# Fitting a nanobody to a PTS sugar transporter subunit

How does a binder cover a greasy patch with charges at its rim? On subunit IIB of a PTS sugar transporter from Oscillospiraceae, leucines and a methionine lie between a loop of small residues and a lysine and arginine. Covering such a surface displaces water, and any polar groups buried along the way need new partners.

The binding described here, structures and outcomes alike, was predicted by computer and never assayed.

The target: MDITSKKFNILACCAAGNGCCQLVSLKVKRVFTKLGLKCNVEANTVSVGKAIGQKYDVVYCSVSLEPQFADAKRKGAHVIPLKNIMSEAEIEEKTRAYLDELSKA

The starting nanobody: DVQLVESGGGLVQPGGSLRLSCAASESLASIEFMAWYRQGPGEQRELVAVIDIYGDTVYADSVKGRFTISRDNAKNMVYLLMSNLRPEDTAVYYCNRDPSAPWGQGTQVTVSS

Structure prediction before any mutation:
Amino acid sequence: MDITSKKFNILACCAAGNGCCQLVSLKVKRVFTKLGLKCNVEANTVSVGKAIGQKYDVVYCSVSLEPQFADAKRKGAHVIPLKNIMSEAEIEEKTRAYLDELSKA
Amino acid sequence: DVQLVESGGGLVQPGGSLRLSCAASESLASIEFMAWYRQGPGEQRELVAVIDIYGDTVYADSVKGRFTISRDNAKNMVYLLMSNLRPEDTAVYYCNRDPSAPWGQGTQVTVSS
Repeated sequence: MDITSKKFNILACCAAGNGCCQLVSLKVKRVFTKLGLKCNVEANTVSVGKAIGQKYDVVYCSVSLEPQFADAKRKGAHVIPLKNIMSEAEIEEKTRAYLDELSKA
Repeated sequence: DVQLVESGGGLVQPGGSLRLSCAASESLASIEFMAWYRQGPGEQRELVAVIDIYGDTVYADSVKGRFTISRDNAKNMVYLLMSNLRPEDTAVYYCNRDPSAPWGQGTQVTVSS
């Protein structure tokens, strides 16, 4: 799949409110910019995100919240769990892995 | 629960400056991020600024370029330096890491001519 022309729709789900989501959104946008890719990042609560996550290309959440996305995964959502949701390095590492898998499809 | 105590508010003229302080009861190194919120008269509480353990920051559009959030891990302090203050900055300012946790009493900032 040629991913270089795609605009990725991204969901960031944090338990800790608007401040947390704003930081994750900042870091995700920087990662995609570094990779030369286009994205749109939306933030929402876990309760909403677990219901609509399959509508996005990828969902970022903390590993502790990943089980709440089990139903969204069954419906086709791709969830990237983060051990440290504030770690841009971890976000980049796991984003590269996702993109590598997507390119093989 | 982390105890957070706000201080440094006061009465200031338009164009003036204040530095707010948020003292934490435990090490900031274990706290992923800290945020300042404010609530003006008859308004909902809004996010003003946030800083994480890596020093990344996000600001509300209404305060960009005028406010600076910072942290001092050695002193367990988070600061909000407010410059070029305007009457619309009048509010009770709160620090918090989790808006579902109990809020402190905050610190009043009043900008009046």

Numbering runs sequentially along each chain, without an antibody scheme. Every mutation was made in the nanobody and compared with the baseline, the best design up to that point.

## 1. D98N

Asp98, in CDR3, had no steady target contact. The D98N variant was predicted to bind about as well as the baseline. Asn98 reached the target's Ala16, apparently to little effect, and was not kept.

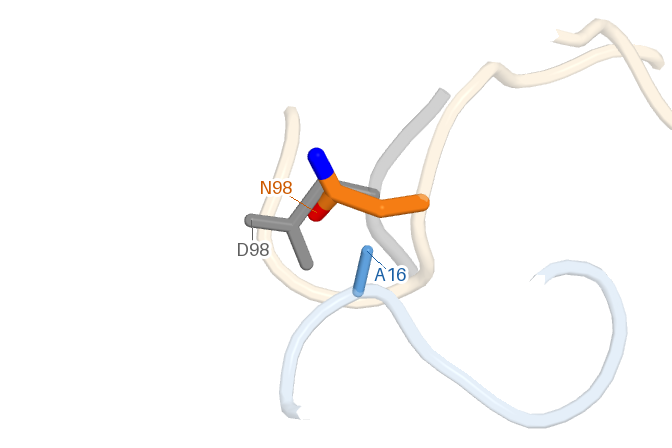
D98N beside target Ala16, with the old side chain gray, the new one orange and the target blue. Each close-up shows one of several predicted models, with close polar atoms joined by dashes; some don't hold up in repeat predictions, and the text doesn't count them.

## 2. V58L

Val58, in CDR2, rested against the target's Gln22, Leu23 and Leu26. Given V58L, the model expected greatly diminished binding. No reliable pose emerged, suggesting that the longer leucine did not fit against this helix.

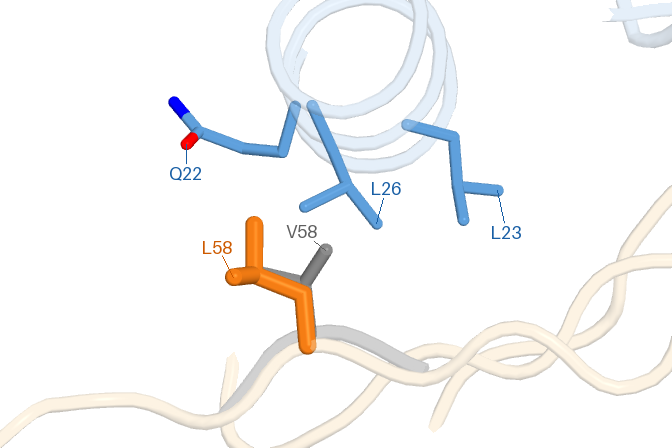
V58L laid onto the baseline pose, with target Gln22, Leu23 and Leu26.

## 3. D56Q

Asp56, in CDR2, touched the target's Leu26 and formed salt bridges with Lys27 and Arg30, close to the like-charged Glu88. D56Q likely disfavored complex formation severely. The binder's placement became uncertain; losing the salt bridges probably outweighed any relief from repulsion.

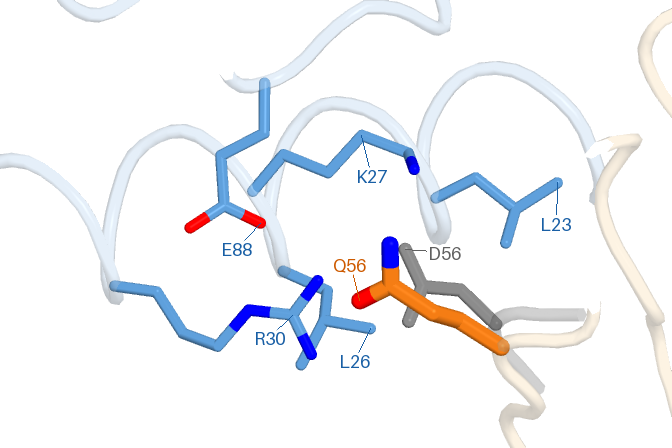
D56Q laid onto the baseline pose, near target Lys27, Arg30 and Glu88.

## 4. Y54Q

Tyr54, in CDR2, lay against the target's Met86 and hydrogen-bonded to Asn84. For Y54Q, predicted binding was far worse, with no dependable pose. Glutamine can hydrogen-bond, but presumably could not replace a flat ring against methionine.

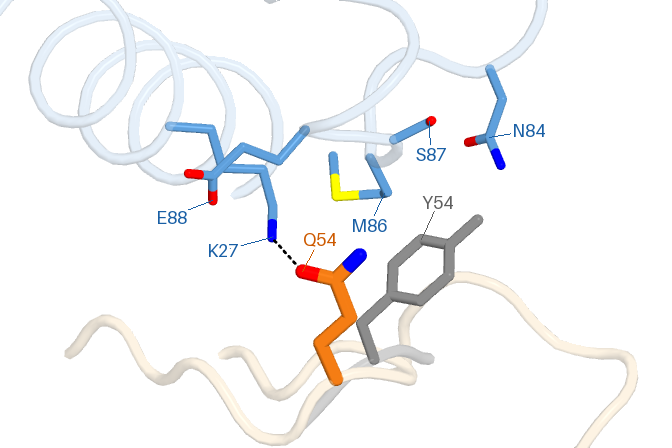
Y54Q near target Asn84 and Met86.

## 5. D52T+Y54R+T57S

Alongside Tyr54, this mutant changed Asp52, which touched the target's Leu23 and Met86 and paired with Lys27, and Thr57, which grazed Leu26. The model expected much weaker binding and could not settle on a complex. Removing an acid and adding a base near Lys27 may both have hurt, though their effects could not be separated.

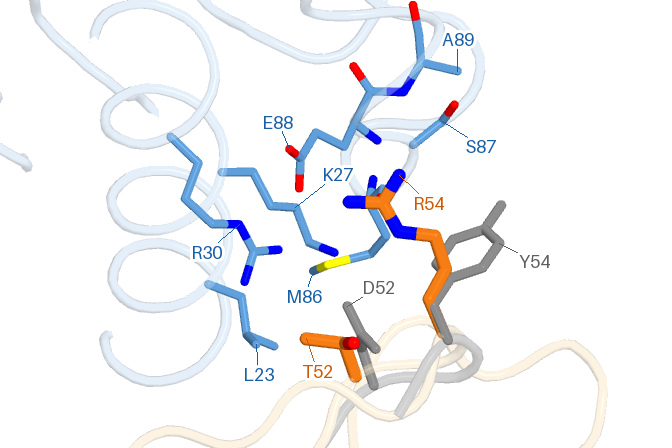
Y54R and D52T laid onto the baseline pose, near target Leu23, Lys27 and Met86.

## 6. R97F

Arg97, in CDR3, only brushed the target's Ala16. R97F likely disfavored complex formation. Phe97 made the same faint contact, leaving the decline unexplained.

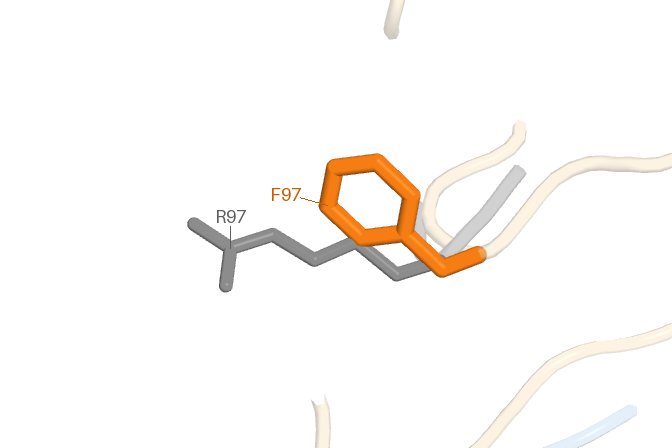
R97F, with no target residue close enough to draw.

## 7. V58T

Threonine offered nearly the shape of Val58, which contacted the target's Gln22, Leu23 and Leu26. The V58T variant was predicted to bind far worse, and lacked a trustworthy pose. A hydroxyl probably suited those leucines poorly. Together with V58L, this suggested that both size and nonpolar character mattered.

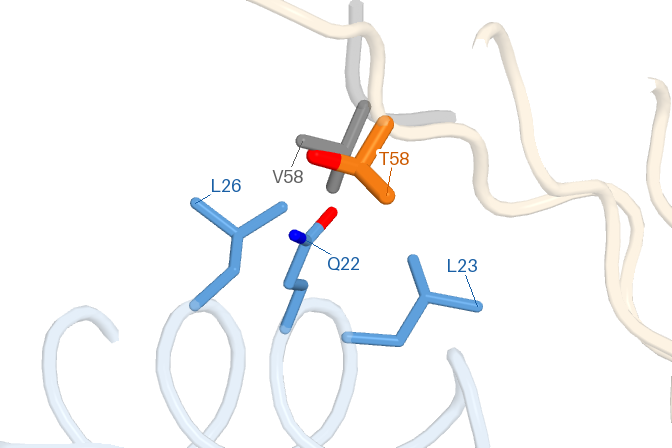
V58T with target Gln22, Leu23 and Leu26.

## 8. E32D

Glu32, in CDR1, skimmed the target's Ile85 and Met86. Given E32D, the model expected improved binding, and this became the baseline. The shorter Asp32 kept the charge and only a light touch on Met86, so the contacts offered no clear reason.

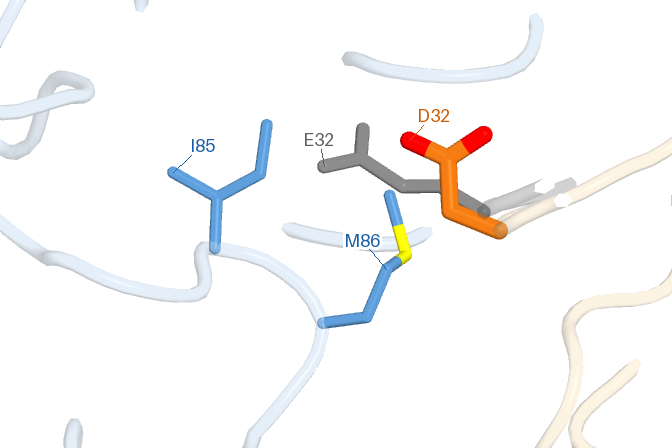
E32D near target Ile85 and Met86.

## 9. F33I

Phe33, in CDR1, nestled among the target's Ala16, Cys20, Leu23 and Met86. F33I likely disfavored complex formation strongly. Ile33 lost Ala16 while keeping the rest, and the binder's framework Leu47 lost contact with target Gly19. A branched side chain apparently filled this space less well than a broad ring.

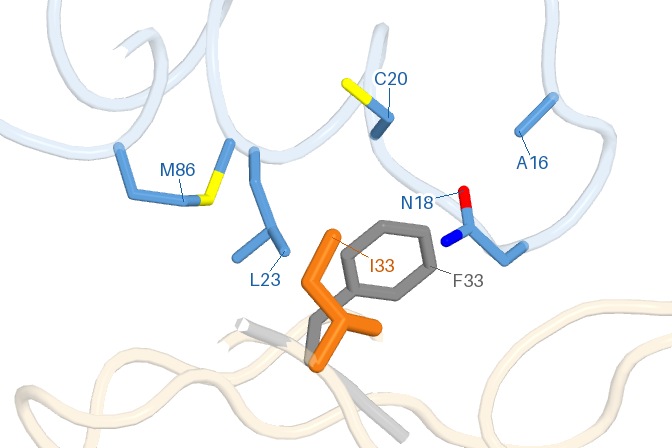
F33I among target Ala16, Cys20, Leu23 and Met86.

## 10. D32N+F33L+Y54D

Asp32, Phe33 and Tyr54 all touched the target's Met86, the first only lightly. This mutant's predicted binding was far worse, and its position unresolved. Removing both rings was a plausible cause, though no mutation was isolated.

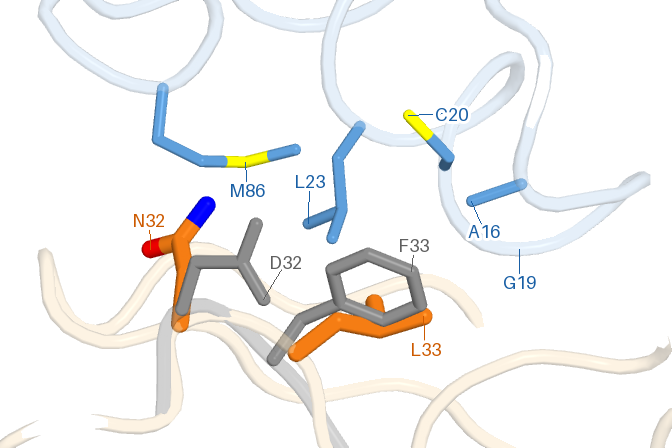
F33L and D32N laid onto the baseline pose, near target Ala16, Leu23 and Met86.

## 11. D98N

Asp98, still without a steady target contact, was mutated again, now alongside Asp32. The model expected diminished binding. Asn98 found no lasting partner, while the binder's Phe33 gained contact with target Gly19. Neither explained why a previously neutral mutation fared worse here.

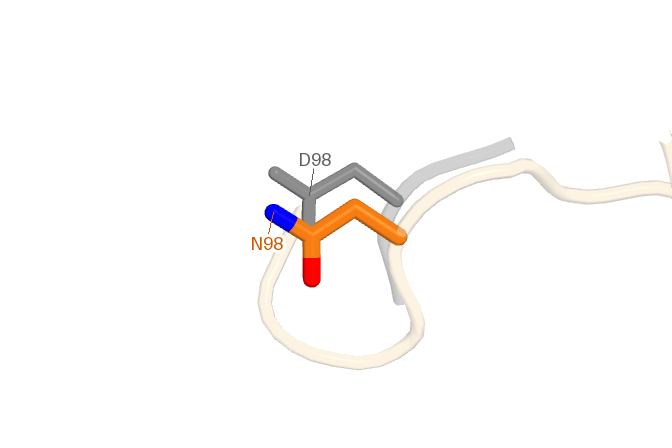
D98N, with no target residue within drawing range.

## 12. Y54F+D98N+P99E

Tyr54 contacted the target's Asn84 and Met86, Asp98 had no steady partner, and CDR3's Pro99 sat against Gly17. The combination likely favored complex formation, and all three mutations entered the baseline.

Phe54 kept Met86 but gave up the Asn84 hydrogen bond, and Asn98 brushed Ala15 and Ala16. Glu99 stayed against Gly17, made a backbone-to-backbone hydrogen bond with Ala16, and hydrogen-bonded to Asn18's backbone. Unlike proline, glutamate has a backbone NH to donate, and its carboxylate can accept hydrogen bonds. That may explain the gain, but P99E was never tried alone.

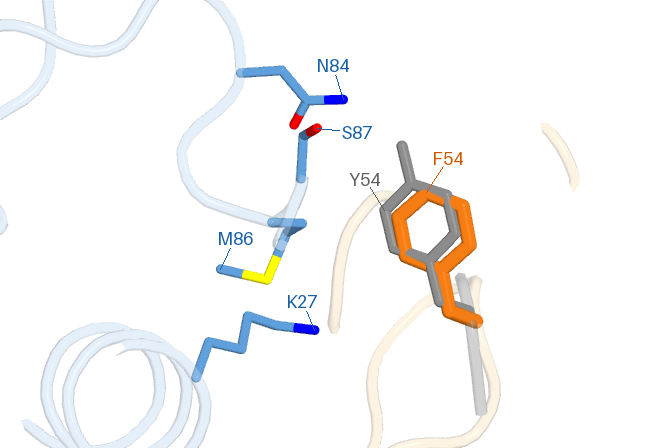
Y54F beside target Asn84 and Met86.

## 13. V50M+T57L+E99D

Val50, in CDR2, met the target's Gly19 and Leu23, Thr57 grazed Leu26, and Glu99 held the loop from Ala16 to Asn18. The variant was predicted to bind far worse, with no credible pose. Methionine may have crowded the helix, or aspartate fallen short of the loop.

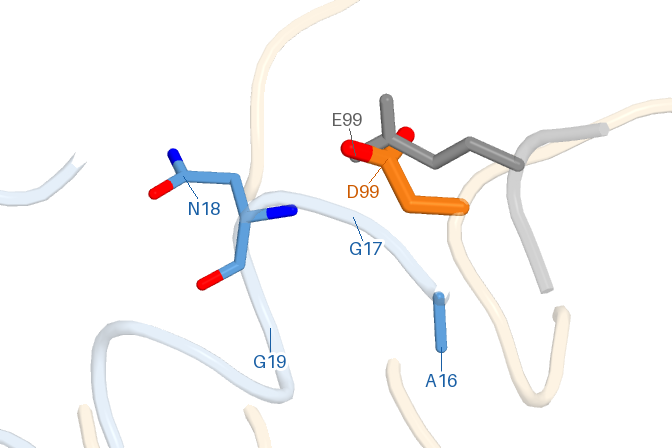
E99D laid onto the baseline pose, beside target Ala16, Gly17 and Asn18.

## 14. F33L+F54D+E99D

Phe33 now touched the target's Ala16, Cys20 and Leu23, Phe54 covered Met86, and Glu99 bonded to the loop. Given these mutations, the model expected greatly diminished binding and placed the nanobody unreliably. Lost aromatic surface and a shortened acid could each have contributed.

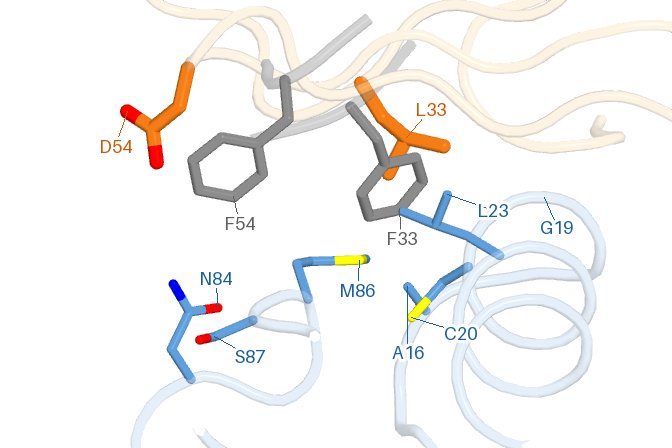
F33L and F54D near target Ala16, Cys20, Leu23 and Met86.

## 15. F33L+R97L+S100H

Phe33 changed with two CDR3 residues, Arg97 and Ser100, which lightly touched the target's Ala16 and Ala15 respectively. The set likely disfavored complex formation heavily, leaving no well-defined pose. Every mutant lacking Phe33 had fared badly, making F33L a suspect, though replacing Arg97 had also hurt before.

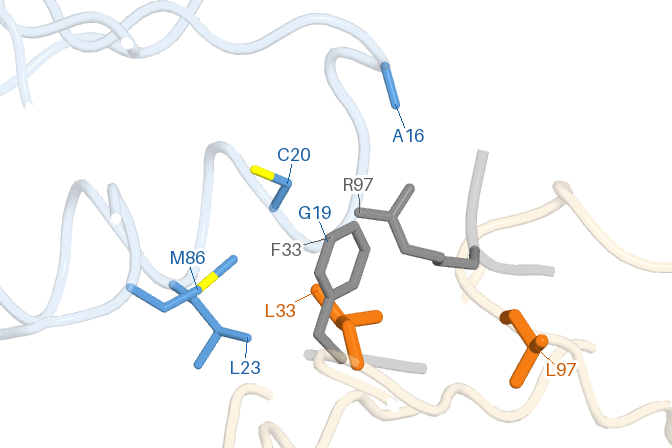
F33L and R97L, with target Ala16, Cys20, Leu23 and Met86.

## 16. D32G+D52S+D56E

Asp32 skimmed the target's Met86, Asp52 paired with Lys27, and Asp56 with Lys27 and Arg30. Predicted binding was far worse, and the docking uncertain. Serine could not form a salt bridge, and glutamate's length may have misplaced its charge, but no single cause was established.

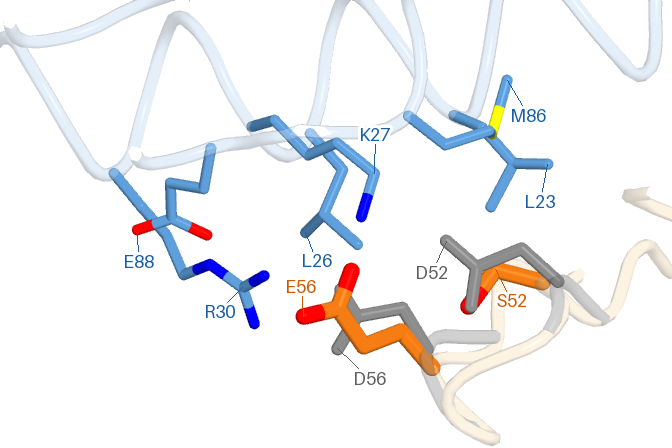
D56E and D52S laid onto the baseline pose, near target Lys27, Arg30 and Glu88.

## 17. D52A

Asp52 lay against the target's Leu23 and Met86 while pairing with Lys27. Given D52A, the model expected much poorer binding and found no convincing arrangement. This isolated the position: its carboxylate probably mattered, consistent with the combinations carrying threonine or serine there.

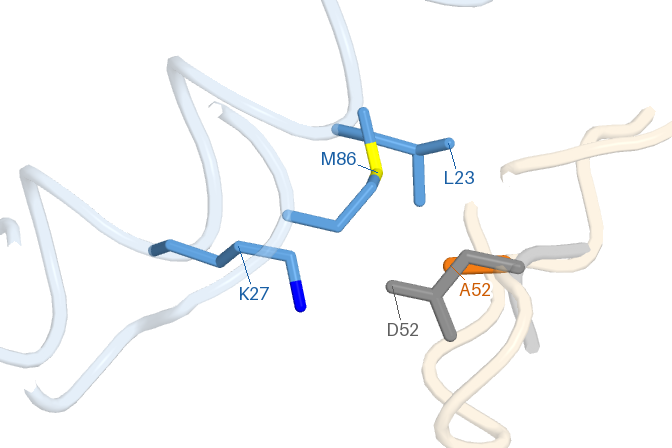
D52A laid onto the baseline pose, with target Leu23, Lys27 and Met86.

## 18. M34I

Met34, in CDR1, made no steady target contact. M34I likely favored complex formation, and was kept. Ile34 made no such contact either; it might have steadied neighboring Phe33 from within the nanobody, but that is conjecture.

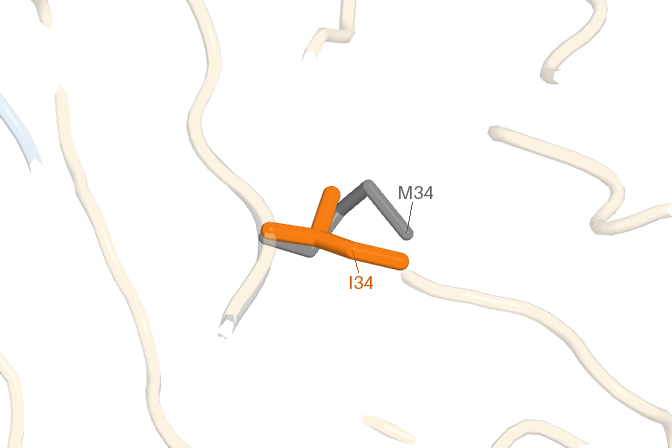
M34I, with no target residue near enough to show.

## What the predictions favor

The best design carried E32D+M34I+Y54F+D98N+P99E. It was predicted to bind far better than the start, with a confidently modelled interface.

Its sequence: DVQLVESGGGLVQPGGSLRLSCAASESLASIDFIAWYRQGPGEQRELVAVIDIFGDTVYADSVKGRFTISRDNAKNMVYLLMSNLRPEDTAVYYCNRNESAPWGQGTQVTVSS

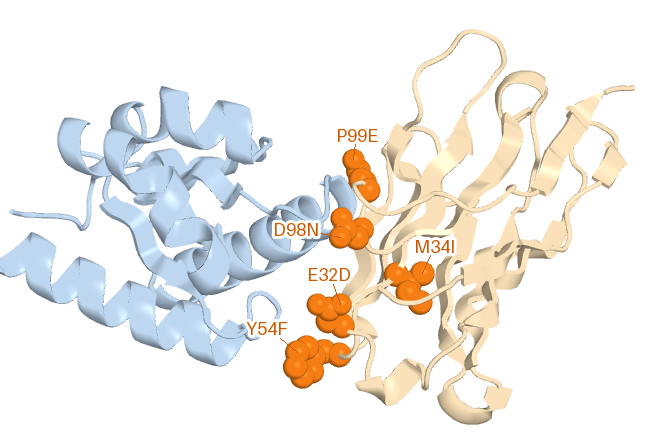
The final complex, with the target pale blue, the nanobody pale orange and mutated side chains as orange spheres.

The predictions favor a closely fitted nonpolar center. The binder's Phe33 covered the target's Ala16, Cys20, Leu23 and Met86, while compact Val50 and Val58 met the helix around Leu23. Position 54 appeared to need a ring against Met86, with the hydroxyl dispensable in the combination tried. Framework residues joined in: Leu47 touched the target's Asn18, Gly19 and Gln22, and Tyr37 hydrogen-bonded to Gly19's backbone.

At the rim, they favor binder aspartates at 52 and 56 facing the target's Lys27 and Arg30, and, more tentatively, glutamate at 99 to hydrogen-bond with the loop from Ala16 to Asn18. Asp32 and Ile34 helped for reasons the contacts did not reveal. The changes to avoid are neutralizing Asp52 or Asp56, removing either ring, making Val58 larger or polar, and swapping Arg97 for phenylalanine.